User: The target is an integrase DNA-binding domain-containing protein from Pseudomonadota.

Target sequence: MLTDTAVRNAKPKDKPYKIADSGGLYLLVKSAGKYWRMDYRYADKRKTLAIGVYPTVTLTAARKKRDEARELLTKEVDPALAKAVNKQVKKHANENTFQAIALE

Starting minibinder: SDEERRIIEEMLEALRRAPEMSEAEMRRRAREFIRKVFASPELARELELGGPDDPEDEAEAFFNLLLRASQ

Folding the sequences together gives this model.
């Protein structure tokens, strides 16, 4: 649905707005920047995963992260929880880093 | 805080040991962990957990993480 050109050319407006791709992925365009997010449902609740900031995270990379999150959902794993846990693993990483990486 | 650090270290230990756990042990550890986390609002926020009204849902979510780590 989105193209690289559409993402690059998206301009801020008076109010923040969203441009949808697919699979719940969208670009949130604000005056401060362009942010990749994914809306999804888990345990009958609506949730949003923060994926990253354009252009550091490209459209292709955002789609890959979406697909990884969607695969976790097929295994009943909440991708937002997995991301938060992995962040804690990185803070405490030493000789046990290998096991933390396996969760991703 | 030191208690929050200890709770996180217990979580990391459970994830590391998950391949050695039965499912019953994983569920017990998940409930115990979530109970401790909801006693710490800052930690609940850092782990992006829901509100304390849904402790069984959050325990199931963490159980699913343990189960994946065990495989």
């Amino acid at each position: 649905m989105l193209t690289d050109t559409a993402v690059r050319n998206a301009k801020p407006k008076d109010k923040p707005y969203k441009i949808a791709d697919s699979g719940g992925l969208y670009l949130l365009v604000k005056s401060a920047g362009k942010y990749w997010r994914m809306d999804y449902r888990y345990a009958d609740k609506r949730k949003t995963l923060a994926i990253g900031v354009y252009p550091t995270v490209t459209l292709t990379a955002a789609r890959k992260k979406r697909d990884e999150a969607r695969e976790l959902l097929t295994k009943e794993v909440d991708p937002a929880l997995a991301k938060a846990v992995n962040k804690q693993v990185k803070k405490h990483a030493n000789e046990n880093t290998f096991q933390a990486i396996a969760l991703e | 805080s030191d208690e929050e650090r200890r709770i996180i270290e217990e979580m990391l230990e459970a994830l590391r040991r998950a391949p050695e756990m039965s499912e019953a042990e994983m569920r017990r550890r998940a409930r115990e962990f979530i109970r401790k986390v909801f006693a710490s609002p800052e930690l609940a926020r850092e782990l992006e957990l829901g509100g304390p009204d849904d402790p069984e849902d959050e325990a199931e979510a963490f159980f699913n993480l343990l189960l994946r780590a065990s495989q």

All structures and binding effects discussed here are computed, not measured.

Would a binder with Glu48→Tyr + Ala61→Val be preferred over the starting design?

Reply: No, it is predicted to bind far more weakly. Glu48, in a loop, only grazes the target's Lys47 and Ala80, while Ala61 in helix 4 packs against the target's Tyr42. The variant has no reliable pose. Either larger side chain might crowd the interface, but their effects can't be separated. The start remains the working design.

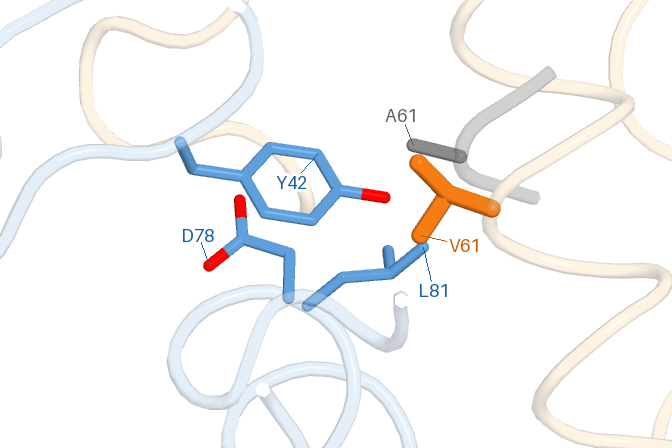
Ala61→Val near the target's Tyr42, Asp78 and Leu81, with the old side chain gray, the new one orange and target residues blue. Only one of the repeated predictions is pictured each time, with dashes for its possible hydrogen bonds; only those that persist from model to model count as bonds in the text.

User: I only have budget for variants that improve binding. Does Leu12→Ala + Leu15→Phe + Leu65→Val qualify?

Reply: It qualifies: predicted binding goes up, and this becomes the working design. In helix 1, Ala12 gives up most of the leucine's packing on the target's Val89 and His92, but Phe15 settles against the target's Val85, Phe98 and Ile101, where leucine only brushed Val85. In helix 4, Val65 keeps the target's Leu81 and Ala82 and releases Val85, which binder Leu47 picks up. The hydrophobic packing may fit better overall, though no single mutation can be credited.

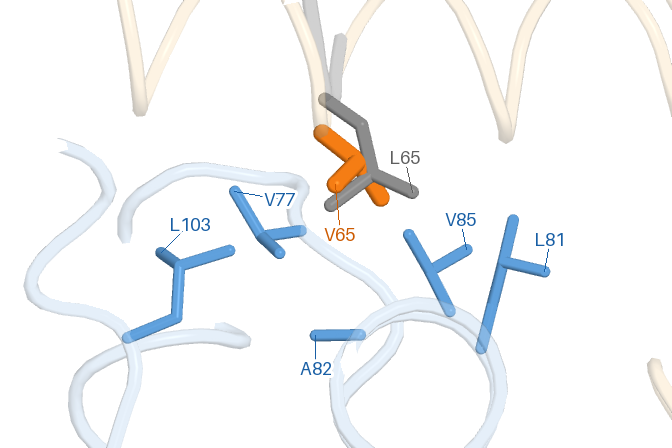
Leu65→Val among the target's Val77, Leu81, Ala82 and Val85.

User: Describe how Phe62→Leu binds compared with the working design.

Reply: Much more weakly, by prediction, with no dependable pose, so Phe62 stays. This helix 4 residue has only glancing contact with the target's Leu81 and Val85, too little to explain the loss. Its ring may support the binder's own fold.

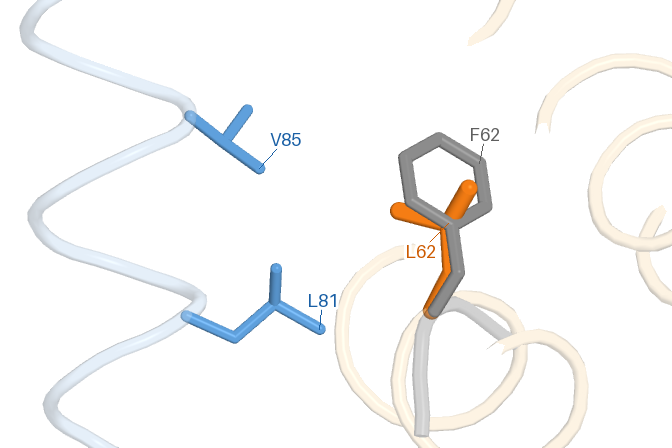
Phe62→Leu overlaid on the working design's pose, beside the target's Leu81 and Val85.

User: Is Val65→Ile likely to harm binding?

Reply: Yes, severely, according to the prediction, so Val65 is kept. Valine rests on the target's Leu81 and Ala82, whereas the isoleucine variant can't be placed with confidence. The starting design accommodates leucine here, so shape may matter more than size alone.

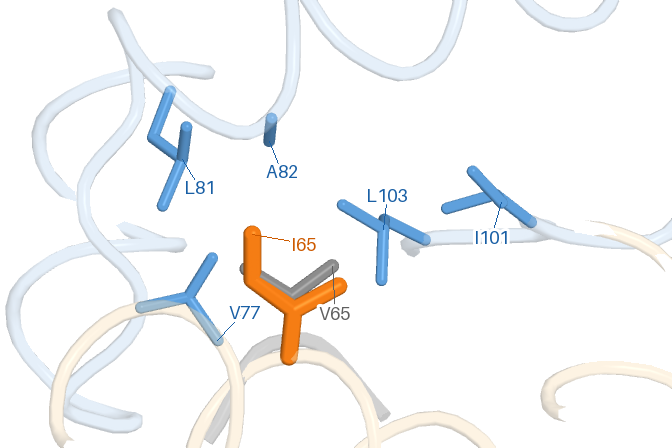
Val65→Ile near the target's Val77, Leu81 and Ala82.

User: Would Ile8→Gly + Phe15→Leu + Arg68→Lys be preferred?

Reply: No, the working design is predicted to bind better and stays. In helix 1, Gly8 loses the isoleucine's packing on the target's Gln88 and His92, and Leu15 makes only light contacts where the ring sat firmly. In helix 4, Lys68 packs against the target's Leu72, Lys75 and Val77 but, like arginine, puts positive charge beside Lys75. Binder Asp54 also loses its salt bridge to the target's Lys45. New packing by binder Met11 and Ala12 apparently doesn't compensate.

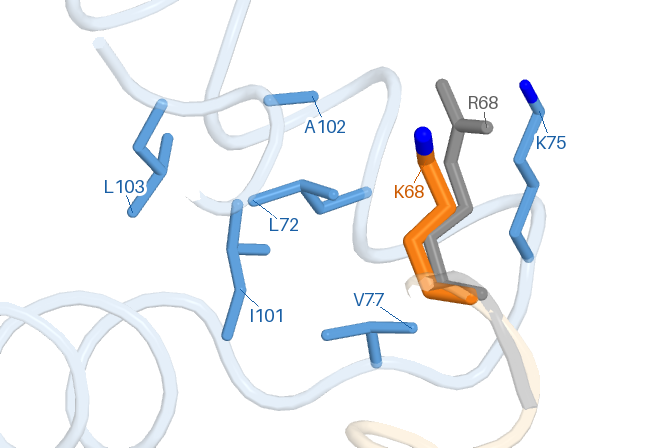
Arg68→Lys beside the target's Leu72, Lys75 and Val77.

User: Does Val65→Phe earn a place in my budget?

Reply: It doesn't; predicted binding falls sharply and no credible pose remains. The ring is probably too bulky for the spot valine occupies against the target's Leu81 and Ala82.

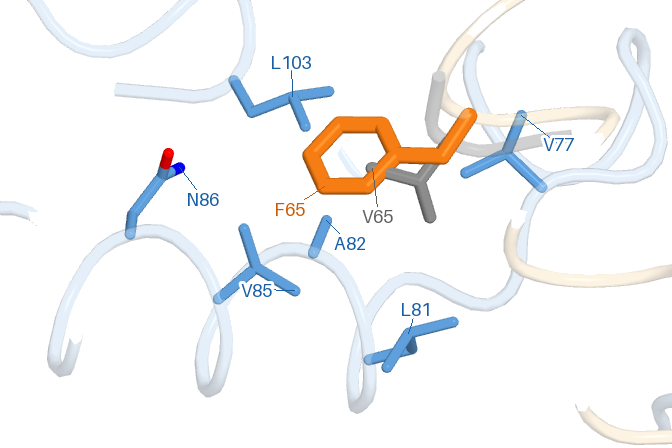
Val65→Phe near the target's Leu81, Ala82 and Val85.

User: How does Asp54→Asn + Phe62→Val compare with the working design?

Reply: It is predicted to bind far more weakly, without a reliable pose, and is dropped. Asn54 removes the loop charge that pairs with the target's Lys45, and Val62 removes the ring. Replacing Phe62 alone is already damaging, so the cost of losing the charge is unclear.

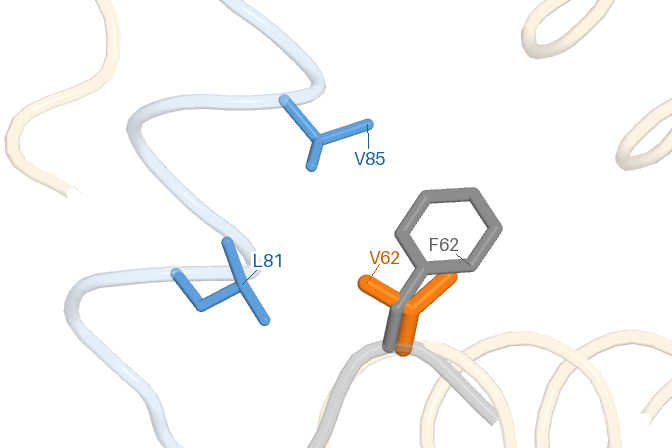
Phe62→Val overlaid on the working design's pose, near the target's Leu81 and Val85.

User: Is Arg68→Leu likely to be harmful?

Reply: No, it is predicted to help, and it joins the working design. Arginine packs on the target's Val77 and Leu103 but sits close to the target's positive Lys75. Leucine keeps only the Val77 contact, so relief from charge repulsion plausibly explains the gain.

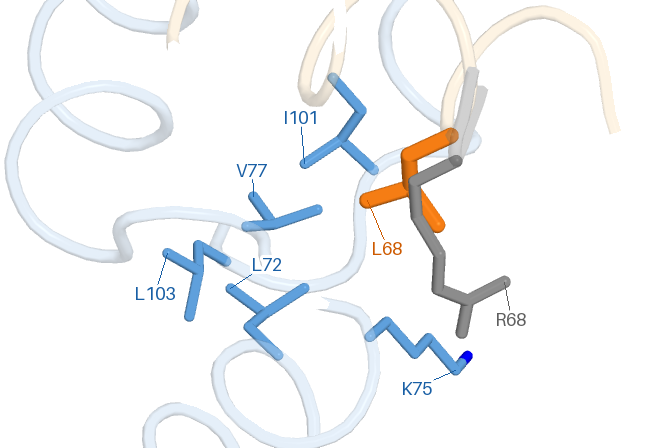
Arg68→Leu near the target's Lys75, Val77 and Leu103.

User: Would Phe15→Tyr engage the target better?

Reply: No, the working design is strongly favored in the predictions. Phe15 lies against the target's Val85, Phe98 and Ile101, while the tyrosine variant finds no convincing pose. The added hydroxyl may be hard to bury among these nonpolar side chains.

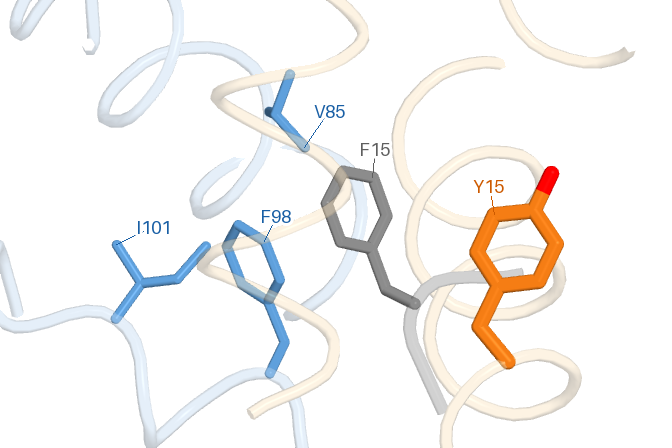
Phe15→Tyr overlaid on the working design's pose, by the target's Val85, Phe98 and Ile101.

User: Does Ala12→Gly + Phe15→Ala qualify as an improvement?

Reply: It doesn't; computed binding drops steeply and the pose becomes uncertain. Ala12 now rests on the target's Val89, so these mutations strip side chains from both that contact and the Phe15 patch. Glycine may also loosen helix 1. Neither is kept.

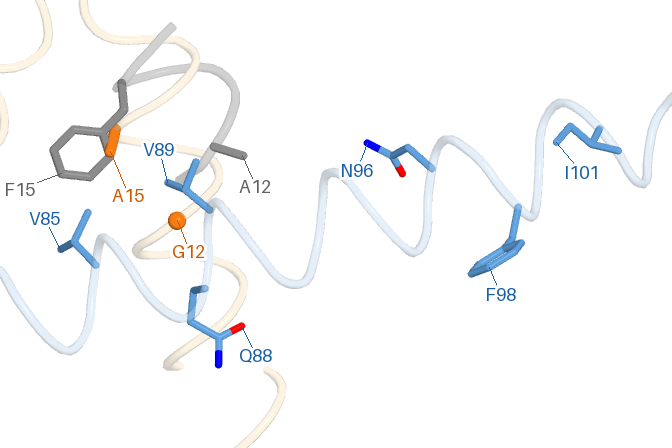
Ala12→Gly + Phe15→Ala facing the target's Val85, Val89, Phe98 and Ile101.

User: Describe the binding of Ile8→Val + Glu46→Ile + Asp53→Asn + Phe62→His.

Reply: It is predicted to be far weaker, with no trustworthy pose, so the working design stands. Ile8 packs on the target's Gln88 and His92, Glu46 in helix 3 skims the target's Ala84 and Gln88, and loop residue Asp53 has no lasting contact. Losing Phe62 again could suffice, leaving the other mutations hard to judge.

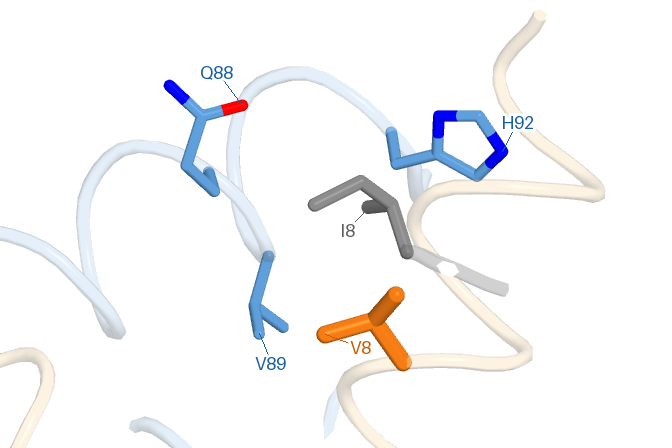
Ile8→Val overlaid on the working design's pose, near the target's Gln88, Val89 and His92.

User: Is Glu9→Leu likely to hurt?

Reply: Yes, predicted binding weakens, so Glu9 stays. In helix 1 it lies against the target's His92, which may suit a polar neighbor. Leucine makes no persistent contact, and binder Val65 also slips off the target's Ala82.

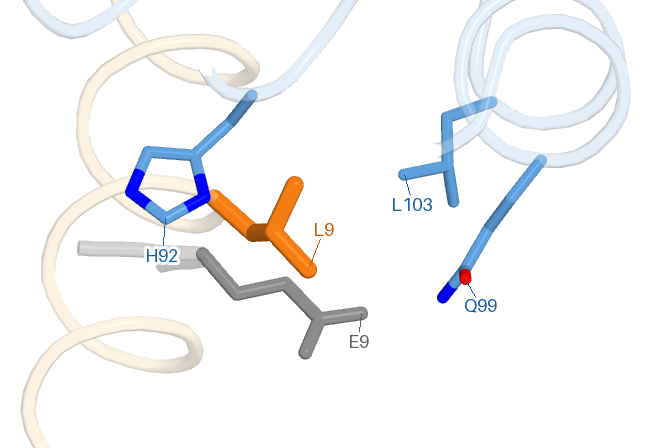
Glu9→Leu near the target's His92, Gln99 and Leu103.

User: Would Phe15→Leu + Leu67→Arg be preferred?

Reply: Yes, it is predicted to bind better and becomes the working design. In helix 4, Leu67 has no steady partner, whereas Arg67 forms a salt bridge with the target's Glu76. Leu15 trades the ring's packing for light contact with the target's Val85 and Val89. Binder Leu47 gains the target's Gln88, while Val65 loses the target's Ala82. The new charge pair is a plausible cause, though it isn't tested alone.

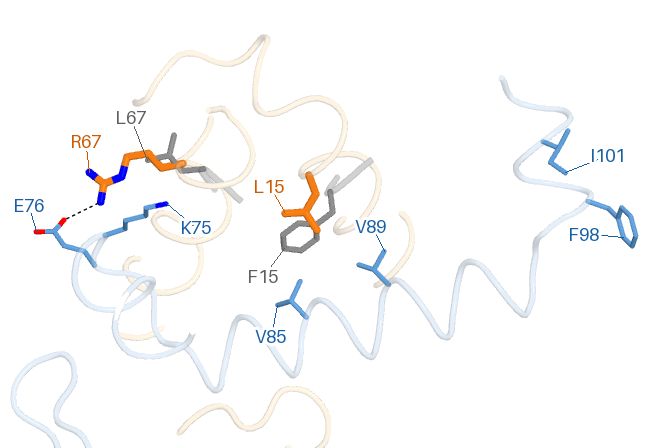
Phe15→Leu + Leu67→Arg with the target's Glu76, Val85, Val89 and Phe98.

User: Is Ile8→Gly + Ala14→Leu + Arg67→Leu + Leu68→Lys worth my budget?

Reply: It isn't; predicted binding goes far down, and it is set aside. Gly8 hardly reaches the target's Gln88 and His92, and position 14 in helix 1 stays out of contact. Leu67 forfeits the bridge to the target's Glu76, and Lys68 adds packing on the target's Leu72 but restores positive charge. Binder Glu46 loses a hydrogen bond to the target's Gln88, and Leu47 leaves the target's Ala84 and Val85. These losses seem to outweigh the gains, including a salt bridge from binder Glu4 to the target's Lys91.

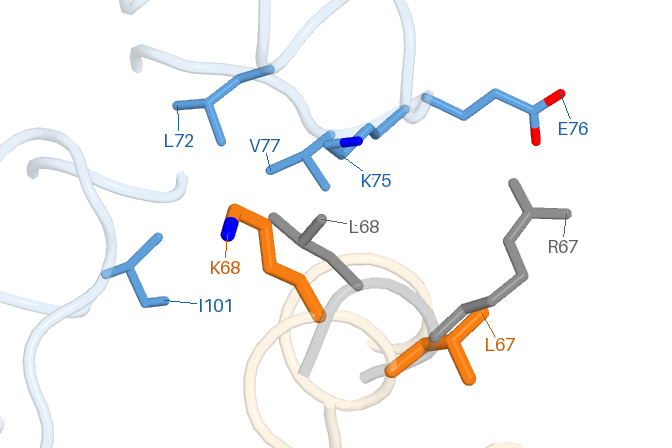
Arg67→Leu + Leu68→Lys beside the target's Leu72, Lys75, Glu76 and Val77.

User: How does Phe62→Asn + Asn64→Gln bind by comparison?

Reply: Far more weakly in the prediction, with no settled pose, so neither is kept. Phe62 now packs on the target's Val85. Asn64, in helix 4, hydrogen-bonds to the target's Tyr42 and the backbone of its Glu76. The longer glutamine might spoil that geometry, but losing Phe62 clouds the comparison.

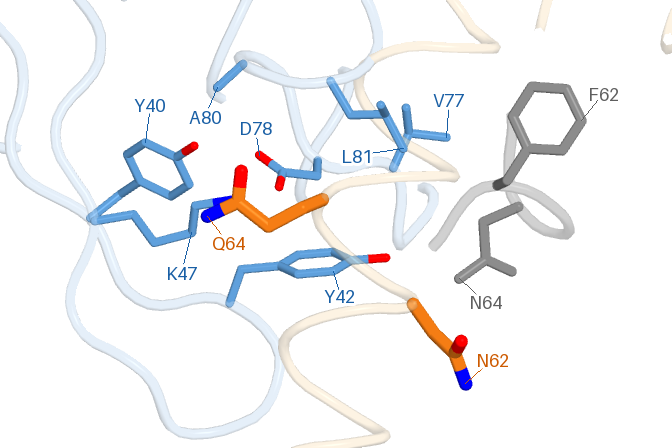
Phe62→Asn + Asn64→Gln overlaid on the working design's pose, near the target's Tyr42, Val77 and Leu81.

User: Is Ala14→Leu + Ala24→Glu + Val37→Ala + Asp54→Glu likely to be harmful?

Reply: No, it is predicted to be beneficial, and all four enter the working design. Position 14 and the helix 2 positions 24 and 37 have no steady target contact before or after. Glu54 preserves the salt bridge to the target's Lys45, and binder Leu47 loses its packing on the target's Gln88. The contacts don't explain the gain.

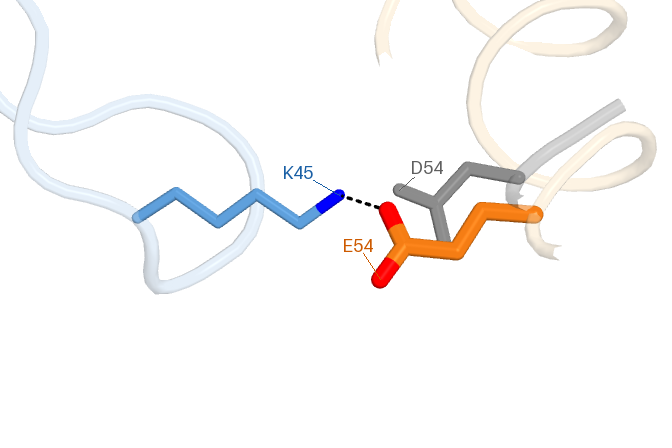
Asp54→Glu beside the target's Lys45.

User: Would Met11→Val + Glu46→Ser + Leu47→Pro + Asp57→Glu be preferred?

Reply: No, it is predicted to bind far worse, lacks a reliable pose and is dropped. Met11 packs on the target's Val85, and Leu47 on its Ala84 and Val85. Glu46 hydrogen-bonds to the target's Gln88 and pairs with its Lys91, while Asp57 in helix 4 pairs with its Lys45. Serine can't make a salt bridge and proline may distort helix 3, but the blame can't be assigned.

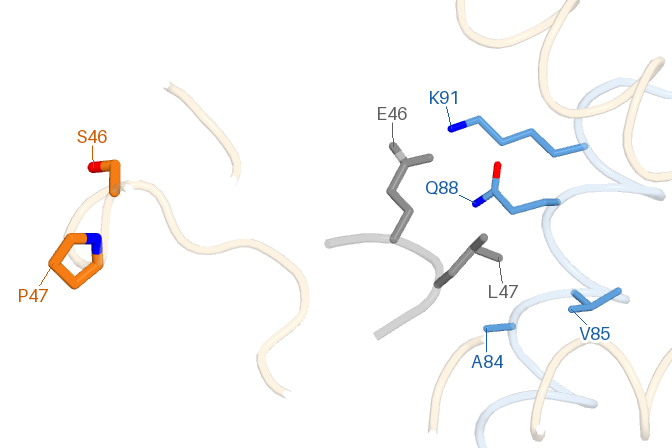
Glu46→Ser + Leu47→Pro overlaid on the working design's pose, by the target's Ala84, Val85, Gln88 and Lys91.

User: Does Glu4→Gln + Glu20→Gly + Ser40→Asn qualify for my budget?

Reply: It doesn't; predicted binding is about flat, so the working design is unchanged. Positions 4 and 20 in helix 1 and loop position 40 make no steady target contact in either form.

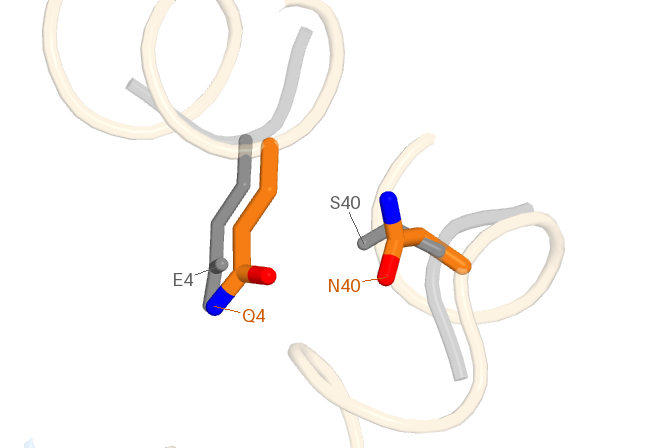
Glu4→Gln and Ser40→Asn, with no target residue close enough to be drawn.

User: Which design is best overall, and what does this target want?

Reply: The best is the working design, predicted to bind far better than the start, with a confidently modelled interface. It carries Leu12→Ala + Ala14→Leu + Ala24→Glu + Val37→Ala + Asp54→Glu + Leu65→Val + Leu67→Arg + Arg68→Leu.

Final sequence: SDEERRIIEEMAELLRRAPEMSEEEMRRRAREFIRKAFASPELARELELGGPDEPEDEAEAFFNVLRLASQ

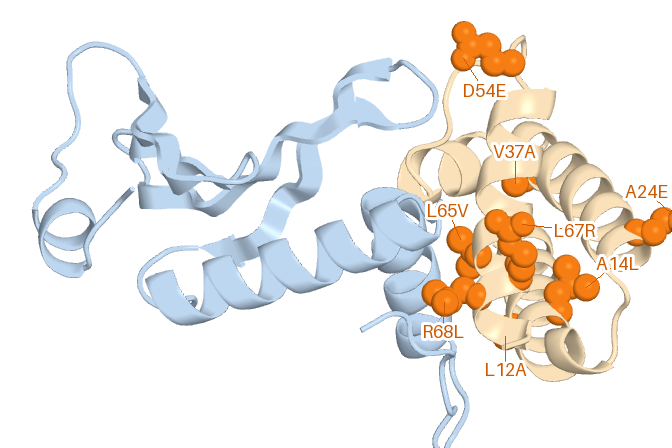
The final complex, with the target pale blue, the binder pale orange and side chains that differ from the start as orange spheres.

The predictions favor well-fitted nonpolar side chains along the target's helical face: binder Ile8 on Gln88 and His92, Met11, Leu47 and Phe62 around Val85, and Val65 on Leu81. Binder Ala12 and Leu15 meet the target's Phe98 and Ile101, with phenylalanine also workable at 15. Binder Ala61 rests on the target's Tyr42, and position 68 prefers leucine to arginine against the target's Val77.

Around that core, they favor complementary polar groups: binder Glu54 and Asp57 for the target's Lys45, Glu46 for its Gln88 and Lys91, Arg67 for its Glu76, and Asn64 for its Tyr42 and Glu76 backbone.

In the binder, they disfavor replacing Phe62, isoleucine or phenylalanine at 65, tyrosine at 15, leucine at 9 and positive charge at 68. Glycine at 8 or 12 also looks risky, though it appears only alongside other mutations.